# Mutations in a minibinder designed against cytidine deaminase

Target, cytidine deaminase: MEDLLLMAREASRRAYAPYSGIRVGAAVLTEKGAFPGANVENASYGLTVCAERVAVFKAIYAGAREIRAVAVYSDDVFPLPCGACLQVISEFGSPETTILVAGRGLSRTFTLRELLPHPFPGEGPDQEAQEEQGDGVDGGREEEG

Starting minibinder: NLYLSEEEKDRYLAYFKRYAEENGYTFLVFVEIEDEEDGLVYAVGFFKDENGELVSKRVRIEQ

Predicted complex (target, then binder):
Amino acid sequence: MEDLLLMAREASRRAYAPYSGIRVGAAVLTEKGAFPGANVENASYGLTVCAERVAVFKAIYAGAREIRAVAVYSDDVFPLPCGACLQVISEFGSPETTILVAGRGLSRTFTLRELLPHPFPGEGPDQEAQEEQGDGVDGGREEEG
Amino acid sequence: NLYLSEEEKDRYLAYFKRYAEENGYTFLVFVEIEDEEDGLVYAVGFFKDENGELVSKRVRIEQ
Repeated sequence: MEDLLLMAREASRRAYAPYSGIRVGAAVLTEKGAFPGANVENASYGLTVCAERVAVFKAIYAGAREIRAVAVYSDDVFPLPCGACLQVISEFGSPETTILVAGRGLSRTFTLRELLPHPFPGEGPDQEAQEEQGDGVDGGREEEG
Repeated sequence: NLYLSEEEKDRYLAYFKRYAEENGYTFLVFVEIEDEEDGLVYAVGFFKDENGELVSKRVRIEQ
């Protein structure tokens, strides 16, 4: 088992999952190191935080800004990351970010692009004014079409 | 807790960078991991190989 997956497995043992019984661990590799996380369930399921997001939030708080790989592990299921967790990972990763998933005797390696090919774009409130793009192509002549 | 001093971290960093060069890998980062199965602490280097696949190398930290 790869070292990052071993960290995720160890993290999964710290999950708080009294409602589903499904314990998931994650380990996020960044330029600042590796950060583990485990899911924290809530009686109101909308308030549950997945293992991947716990790990990412810890990494960001520690000053990391670049996700280089993610491992996700569970003894209970094959823990494919959900769309919300993939979107959070995409904020700090790239389409080539490696995502390792293991559970129930199965192990797969994905890129972020394979699991979330069309994330919400990183156009923050003040990103629309990307002059280089608009100036070089726009010319107002396009259109047509 | 920290297991390595800054000087020890520098030595492991230099080792993993050299290991990457010798194998044609891109060095990403190293971390300190305690393996619960054997109770030992390791310095673990993470790399991308020539095909872009994640690989690692662990070195036992003497305690």

Every structure and binding outcome described here is a computational prediction, not a measurement.

## Round 1: V44Y/L54M

With V44Y/L54M, computed binding falls far below that of the starting design, which remains the baseline. Binder V44, on the second strand, rests against target D3, while binder L54, on the third, touches target L4 and A69. The variant has no reliable bound pose. A bulky ring or a longer, more flexible chain may fit poorly here, but the two effects cannot be separated.

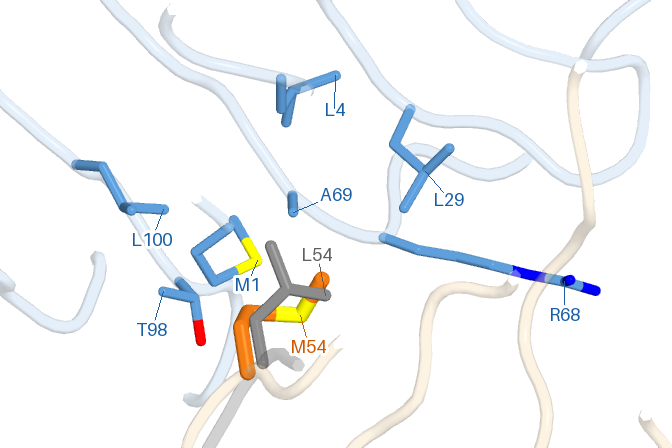
L54M near target L4, R68 and A69, with the old side chain in gray, the new one in orange and target residues in blue. Throughout, dashed lines are the polar contacts of just the one model drawn; the text follows the consensus of the predictions, so the two can differ.

## Round 2: F46A/L54Y

F46A/L54Y is predicted to diminish binding sharply and is discarded. Binder F46, on the second strand, lies against target D3, L4 and L29, sharing L4 with binder L54. Alanine removes the ring, and tyrosine adds bulk nearby. Either could disturb this largely hydrophobic cluster, and no dependable complex emerges.

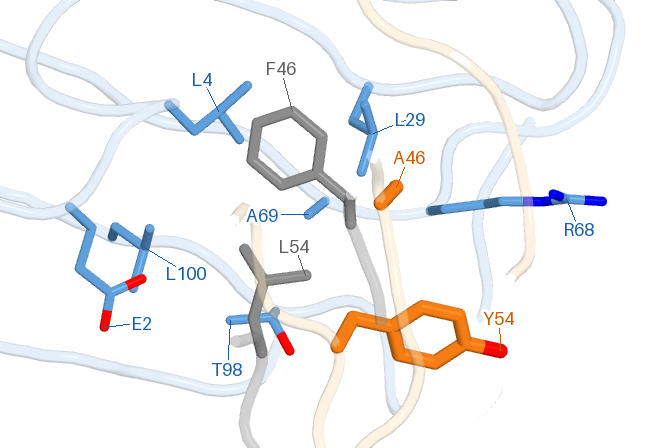
F46A/L54Y laid onto the baseline pose, near target L4, L29 and A69.

## Round 3: V29L

V29L sends computed binding steeply down, so valine stays. This first-strand binder residue sits against target L29, and with leucine the binder's placement becomes uncertain. Valine is compact and well suited to strands, so the longer leucine may crowd the contact.

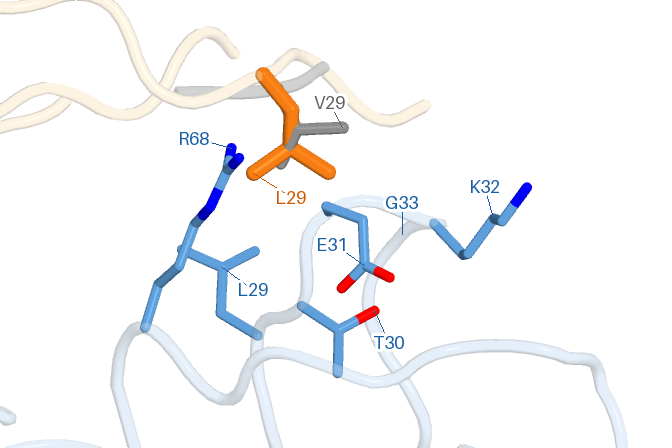
Binder V29L beside target residues L29 to G33.

## Round 4: E37Q/R58Q

E37Q/R58Q greatly diminishes predicted binding and is not kept. Binder E37, in a loop, has no consistent target partner in the baseline, whereas binder R58, on the third strand, forms a salt bridge with target D3. Losing that charge pair could explain why the variant finds no settled pose, although E37Q may contribute.

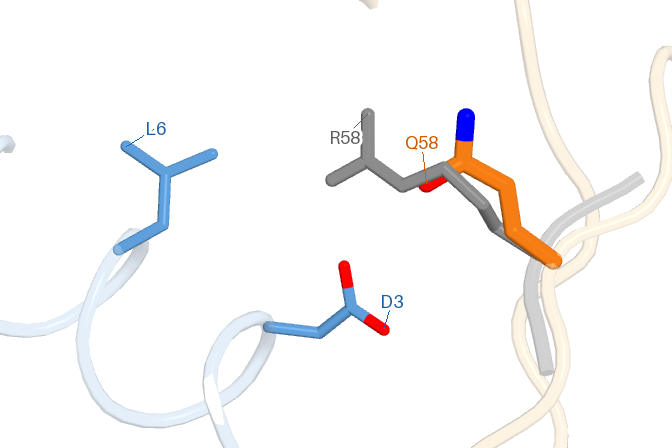
R58Q near target D3 and L6.

## Round 5: F46W

Computed binding goes down heavily with F46W, leaving the baseline unchanged. The binder's phenylalanine contacts target D3, L4 and L29, but tryptophan yields no trustworthy complex. Aromatic character alone seems insufficient, perhaps because the larger double ring does not fit.

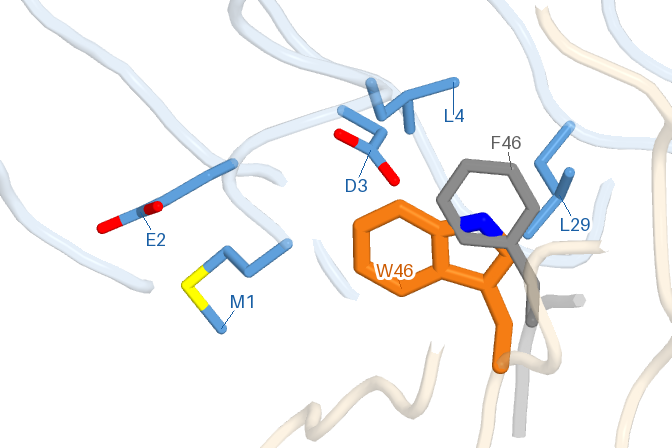
F46W among target D3, L4 and L29.

## Round 6: E36N/R58Y

E36N/R58Y is predicted to diminish binding severely and is dropped. Binder loop residue E36 touches target E10, placing like charges together. Asparagine would relieve that repulsion, but tyrosine at 58 gives up the salt bridge to target D3. With both changed and no credible pose, the effect of E36N alone is unknown.

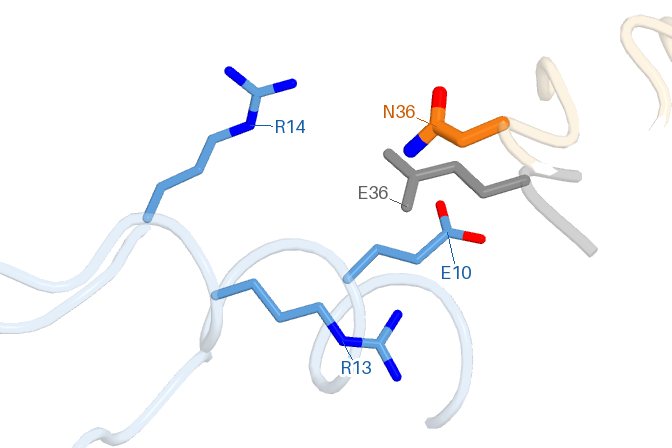
E36N laid onto the baseline pose, near target E10, R13 and R14.

## Round 7: E62D

E62D leaves computed binding essentially unchanged and is not adopted. Neither acid makes a lasting target contact from this loop position near the binder's C-terminus, so shortening the side chain plausibly matters little.

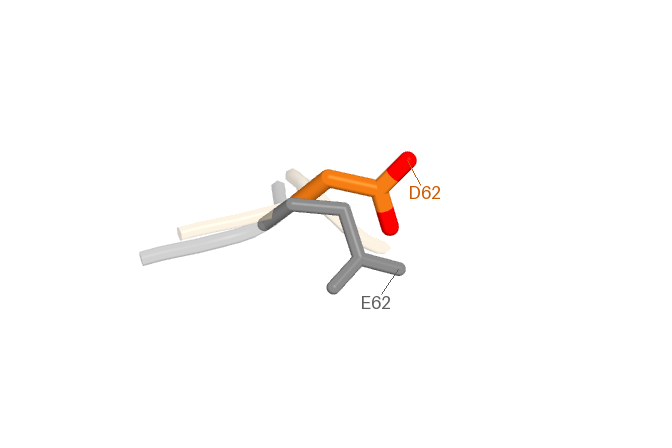
E62D, with no target residue close enough to draw.

## Round 8: F46L

With F46L, computed binding drops a long way, and phenylalanine is retained. The variant cannot be placed reliably on the target. Leucine is hydrophobic, but may not cover target D3, L4 and L29 as the flat ring does. Together with F46W, this suggests a requirement for a particular size and shape.

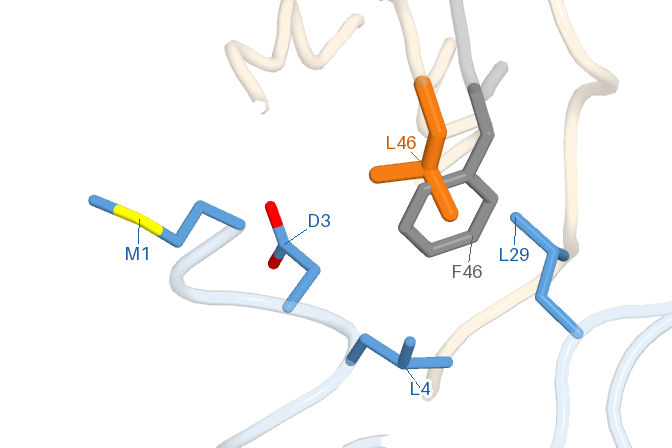
F46L beside target D3, L4 and L29.

## Round 9: R58F

R58F is predicted to diminish binding drastically, so arginine stays. Phenylalanine cannot form the salt bridge with target D3, and no well-defined complex results. This single mutation isolates binder position 58, and suggests that losing its positive charge could also account for rounds 4 and 6.

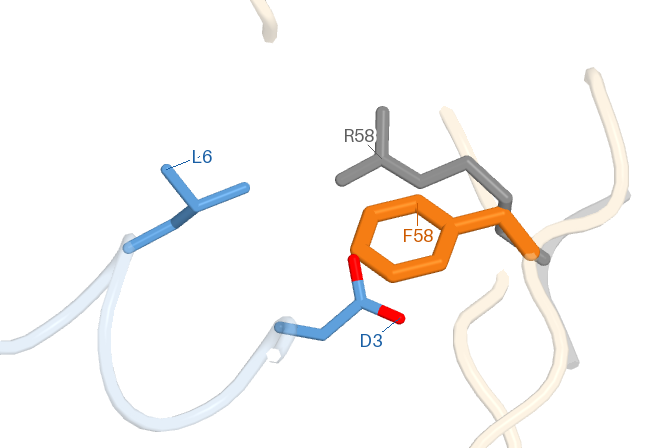
R58F laid onto the baseline pose, near target D3 and L6.

## Round 10: V31S

Computed binding goes up with V31S, which becomes the baseline. On the binder's first strand, valine lies against target G33 and A34. Serine keeps those contacts and adds a hydrogen bond to the A34 backbone, suggesting that a small polar group suits this stretch of target main chain.

Elsewhere, binder V29 now reaches target G33, and binder E36 and E37 form salt bridges with target R14 and R13, respectively. The smaller side chain may let the binder seat differently, so the gain need not come from the hydrogen bond alone.

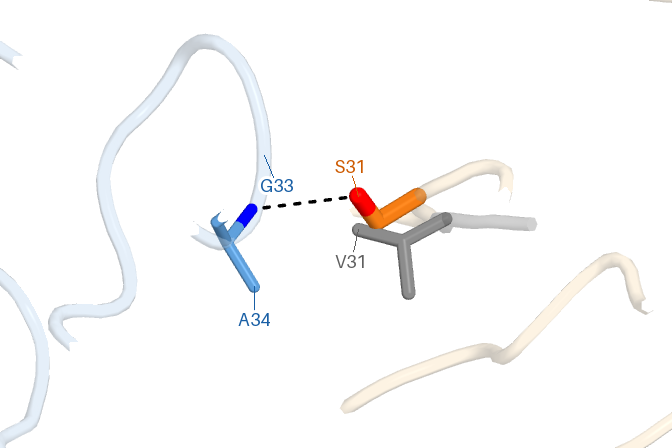
V31S against target G33 and A34.

## Round 11: S56R

S56R takes computed binding far below the new baseline and is set aside. Binder S56, on the third strand, nestles against target D3 and hydrogen-bonds to both E2 and D3 of the target. Arginine complements their charge, yet gives no convincing pose. It is probably too long for a site where a short hydroxyl already reaches its partners.

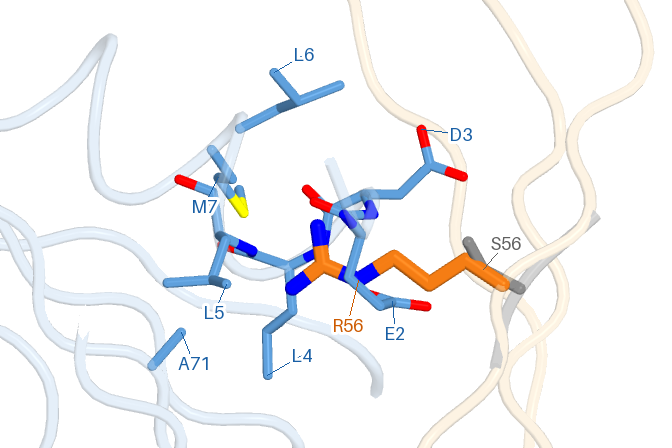
S56R laid onto the baseline pose, near target E2, D3 and L4.

## Round 12: I33F

I33F is predicted to boost binding and joins V31S in the baseline. Isoleucine at this first-strand binder position touches target M7, whereas phenylalanine spans M7 and E10, a turn apart on a target helix. The broader ring likely covers more of the helix face, and methionine is a good partner for aromatic groups. Binder V44 and F46 also gain contact with target M7, and binder E37 forms a salt bridge with target R9.

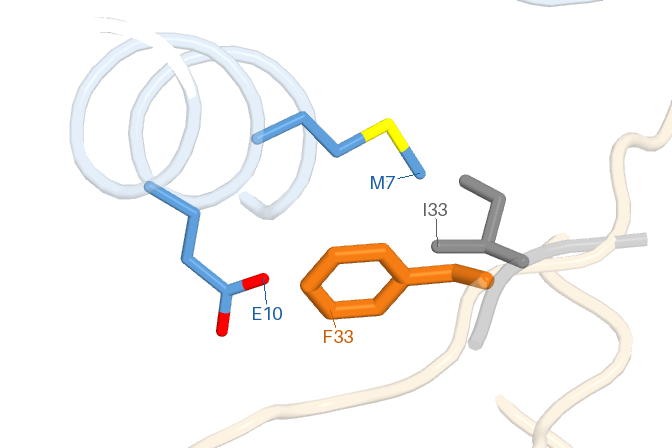
I33F against target M7 and E10.

## Round 13: F46L

On the updated baseline, F46L again brings computed binding down sharply and is not kept. Binder F46 now contacts target M7 as well as D3, L4 and L29, while the leucine variant has no dependable pose. V31S and I33F evidently do not compensate for the missing ring.

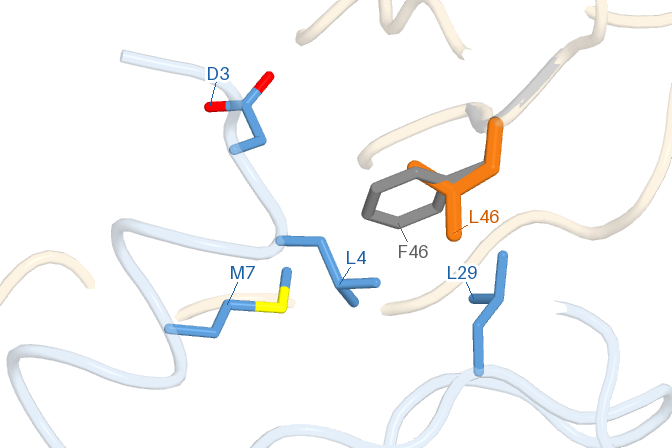
F46L laid onto the baseline pose, among target D3, L4, M7 and L29.

## Round 14: F27Y

Predicted binding holds about level with F27Y, so the baseline stands. Neither ring engages the target consistently from this first-strand binder position, and the added hydroxyl finds no regular partner there.

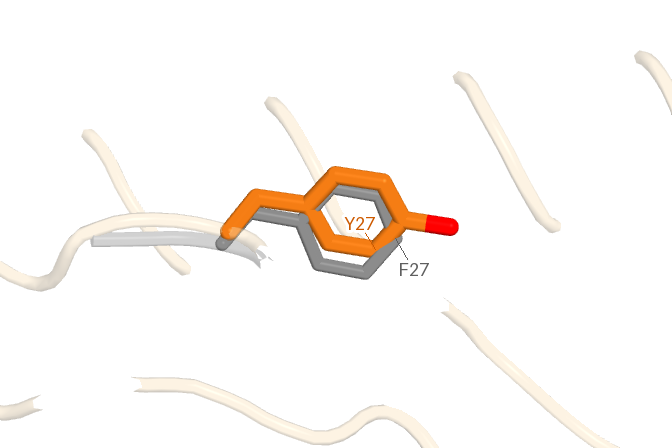
F27Y, with no target residue near enough to show.

## Round 15: L54K

L54K is predicted to diminish binding greatly, and leucine remains. Binder L54 contacts the nonpolar side chains of target L4 and A69, whereas lysine leaves the complex poorly defined. A charge may be costly in this setting. The methionine and tyrosine variants also fare badly, but their accompanying mutations obscure whether leucine's shape is needed too.

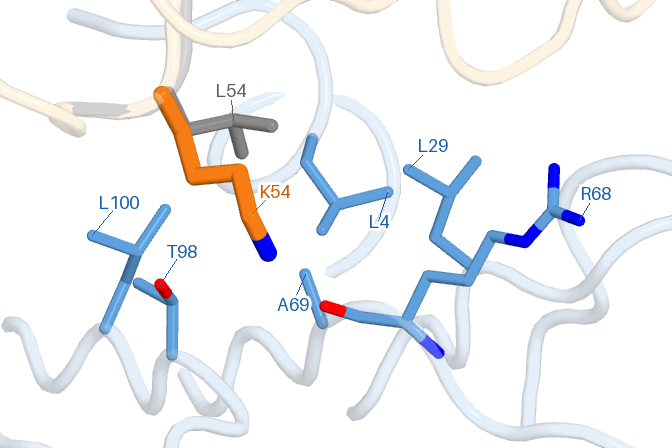
L54K laid onto the baseline pose, near target L4, R68 and A69.

## Round 16: F27Y/K48R

Computed binding goes up with F27Y/K48R, and both mutations are carried forward. Binder Y27 still has no steady target partner. On the binder's second strand, K48 hydrogen-bonds to target T98, and arginine preserves that bond while also reaching the backbone of target R68. The gain comes even though binder L54 loses contact with target L4.

Because F27Y alone is neutral on the same baseline, K48R is the likely source, although a joint effect is possible. Arginine's broad guanidinium group can donate hydrogen bonds in several directions, which may suit these separate acceptors.

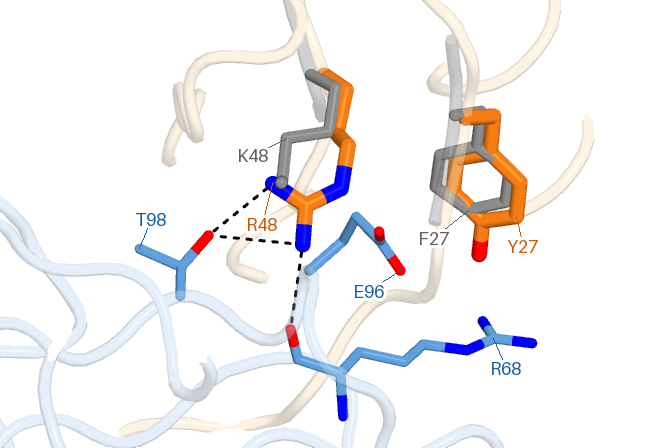
F27Y/K48R, with target R68, E96 and T98.

## Final design

The best design overall carries F27Y/V31S/I33F/K48R. Its computed binding is far above that of the starting design, and its interface is predicted with confidence.

Final minibinder: NLYLSEEEKDRYLAYFKRYAEENGYTYLVFSEFEDEEDGLVYAVGFFRDENGELVSKRVRIEQ

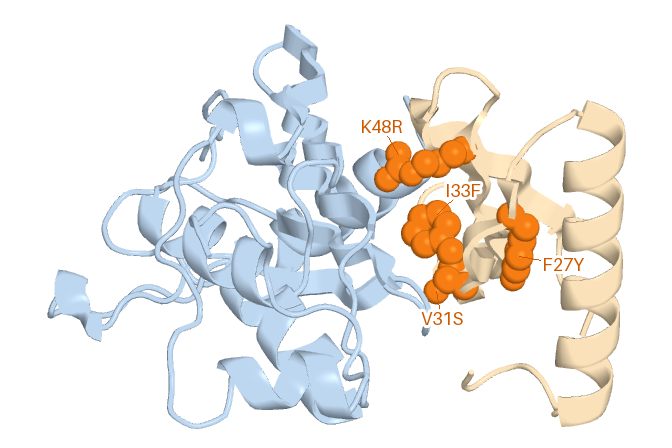
The final complex, with the target in pale blue, the binder in pale orange and side chains that differ from the start as orange spheres.

## What the predictions favor

The predictions favor closely fitted hydrophobic side chains on the binder's strands. Phenylalanine at 46 covers target D3, L4, M7 and L29, and phenylalanine at 33 covers target L6, M7 and E10. Valine at 29 and leucine at 54 meet target L29 and A69, respectively. Valine at 44 adjoins target D3 and M7, though it is never varied alone.

Polar groups are favored where they reach specific partners: serine at binder position 31 for the target A34 backbone, arginine at 48 for target T98 and the R68 backbone, and serine at 56 with arginine at 58 for target D3. The binder's L28 backbone also hydrogen-bonds to target R68. Binder E36 and E37 pair with the target's R13/R14 patch, although binder D35 and E36 remain near the like-charged target E10.

The changes to avoid, by these predictions, are resizing binder F46, lengthening V29, putting a long side chain at 56, placing a positive charge at 54 and removing the one at 58. Conservative changes at binder positions 27 and 62 make little computed difference on their own.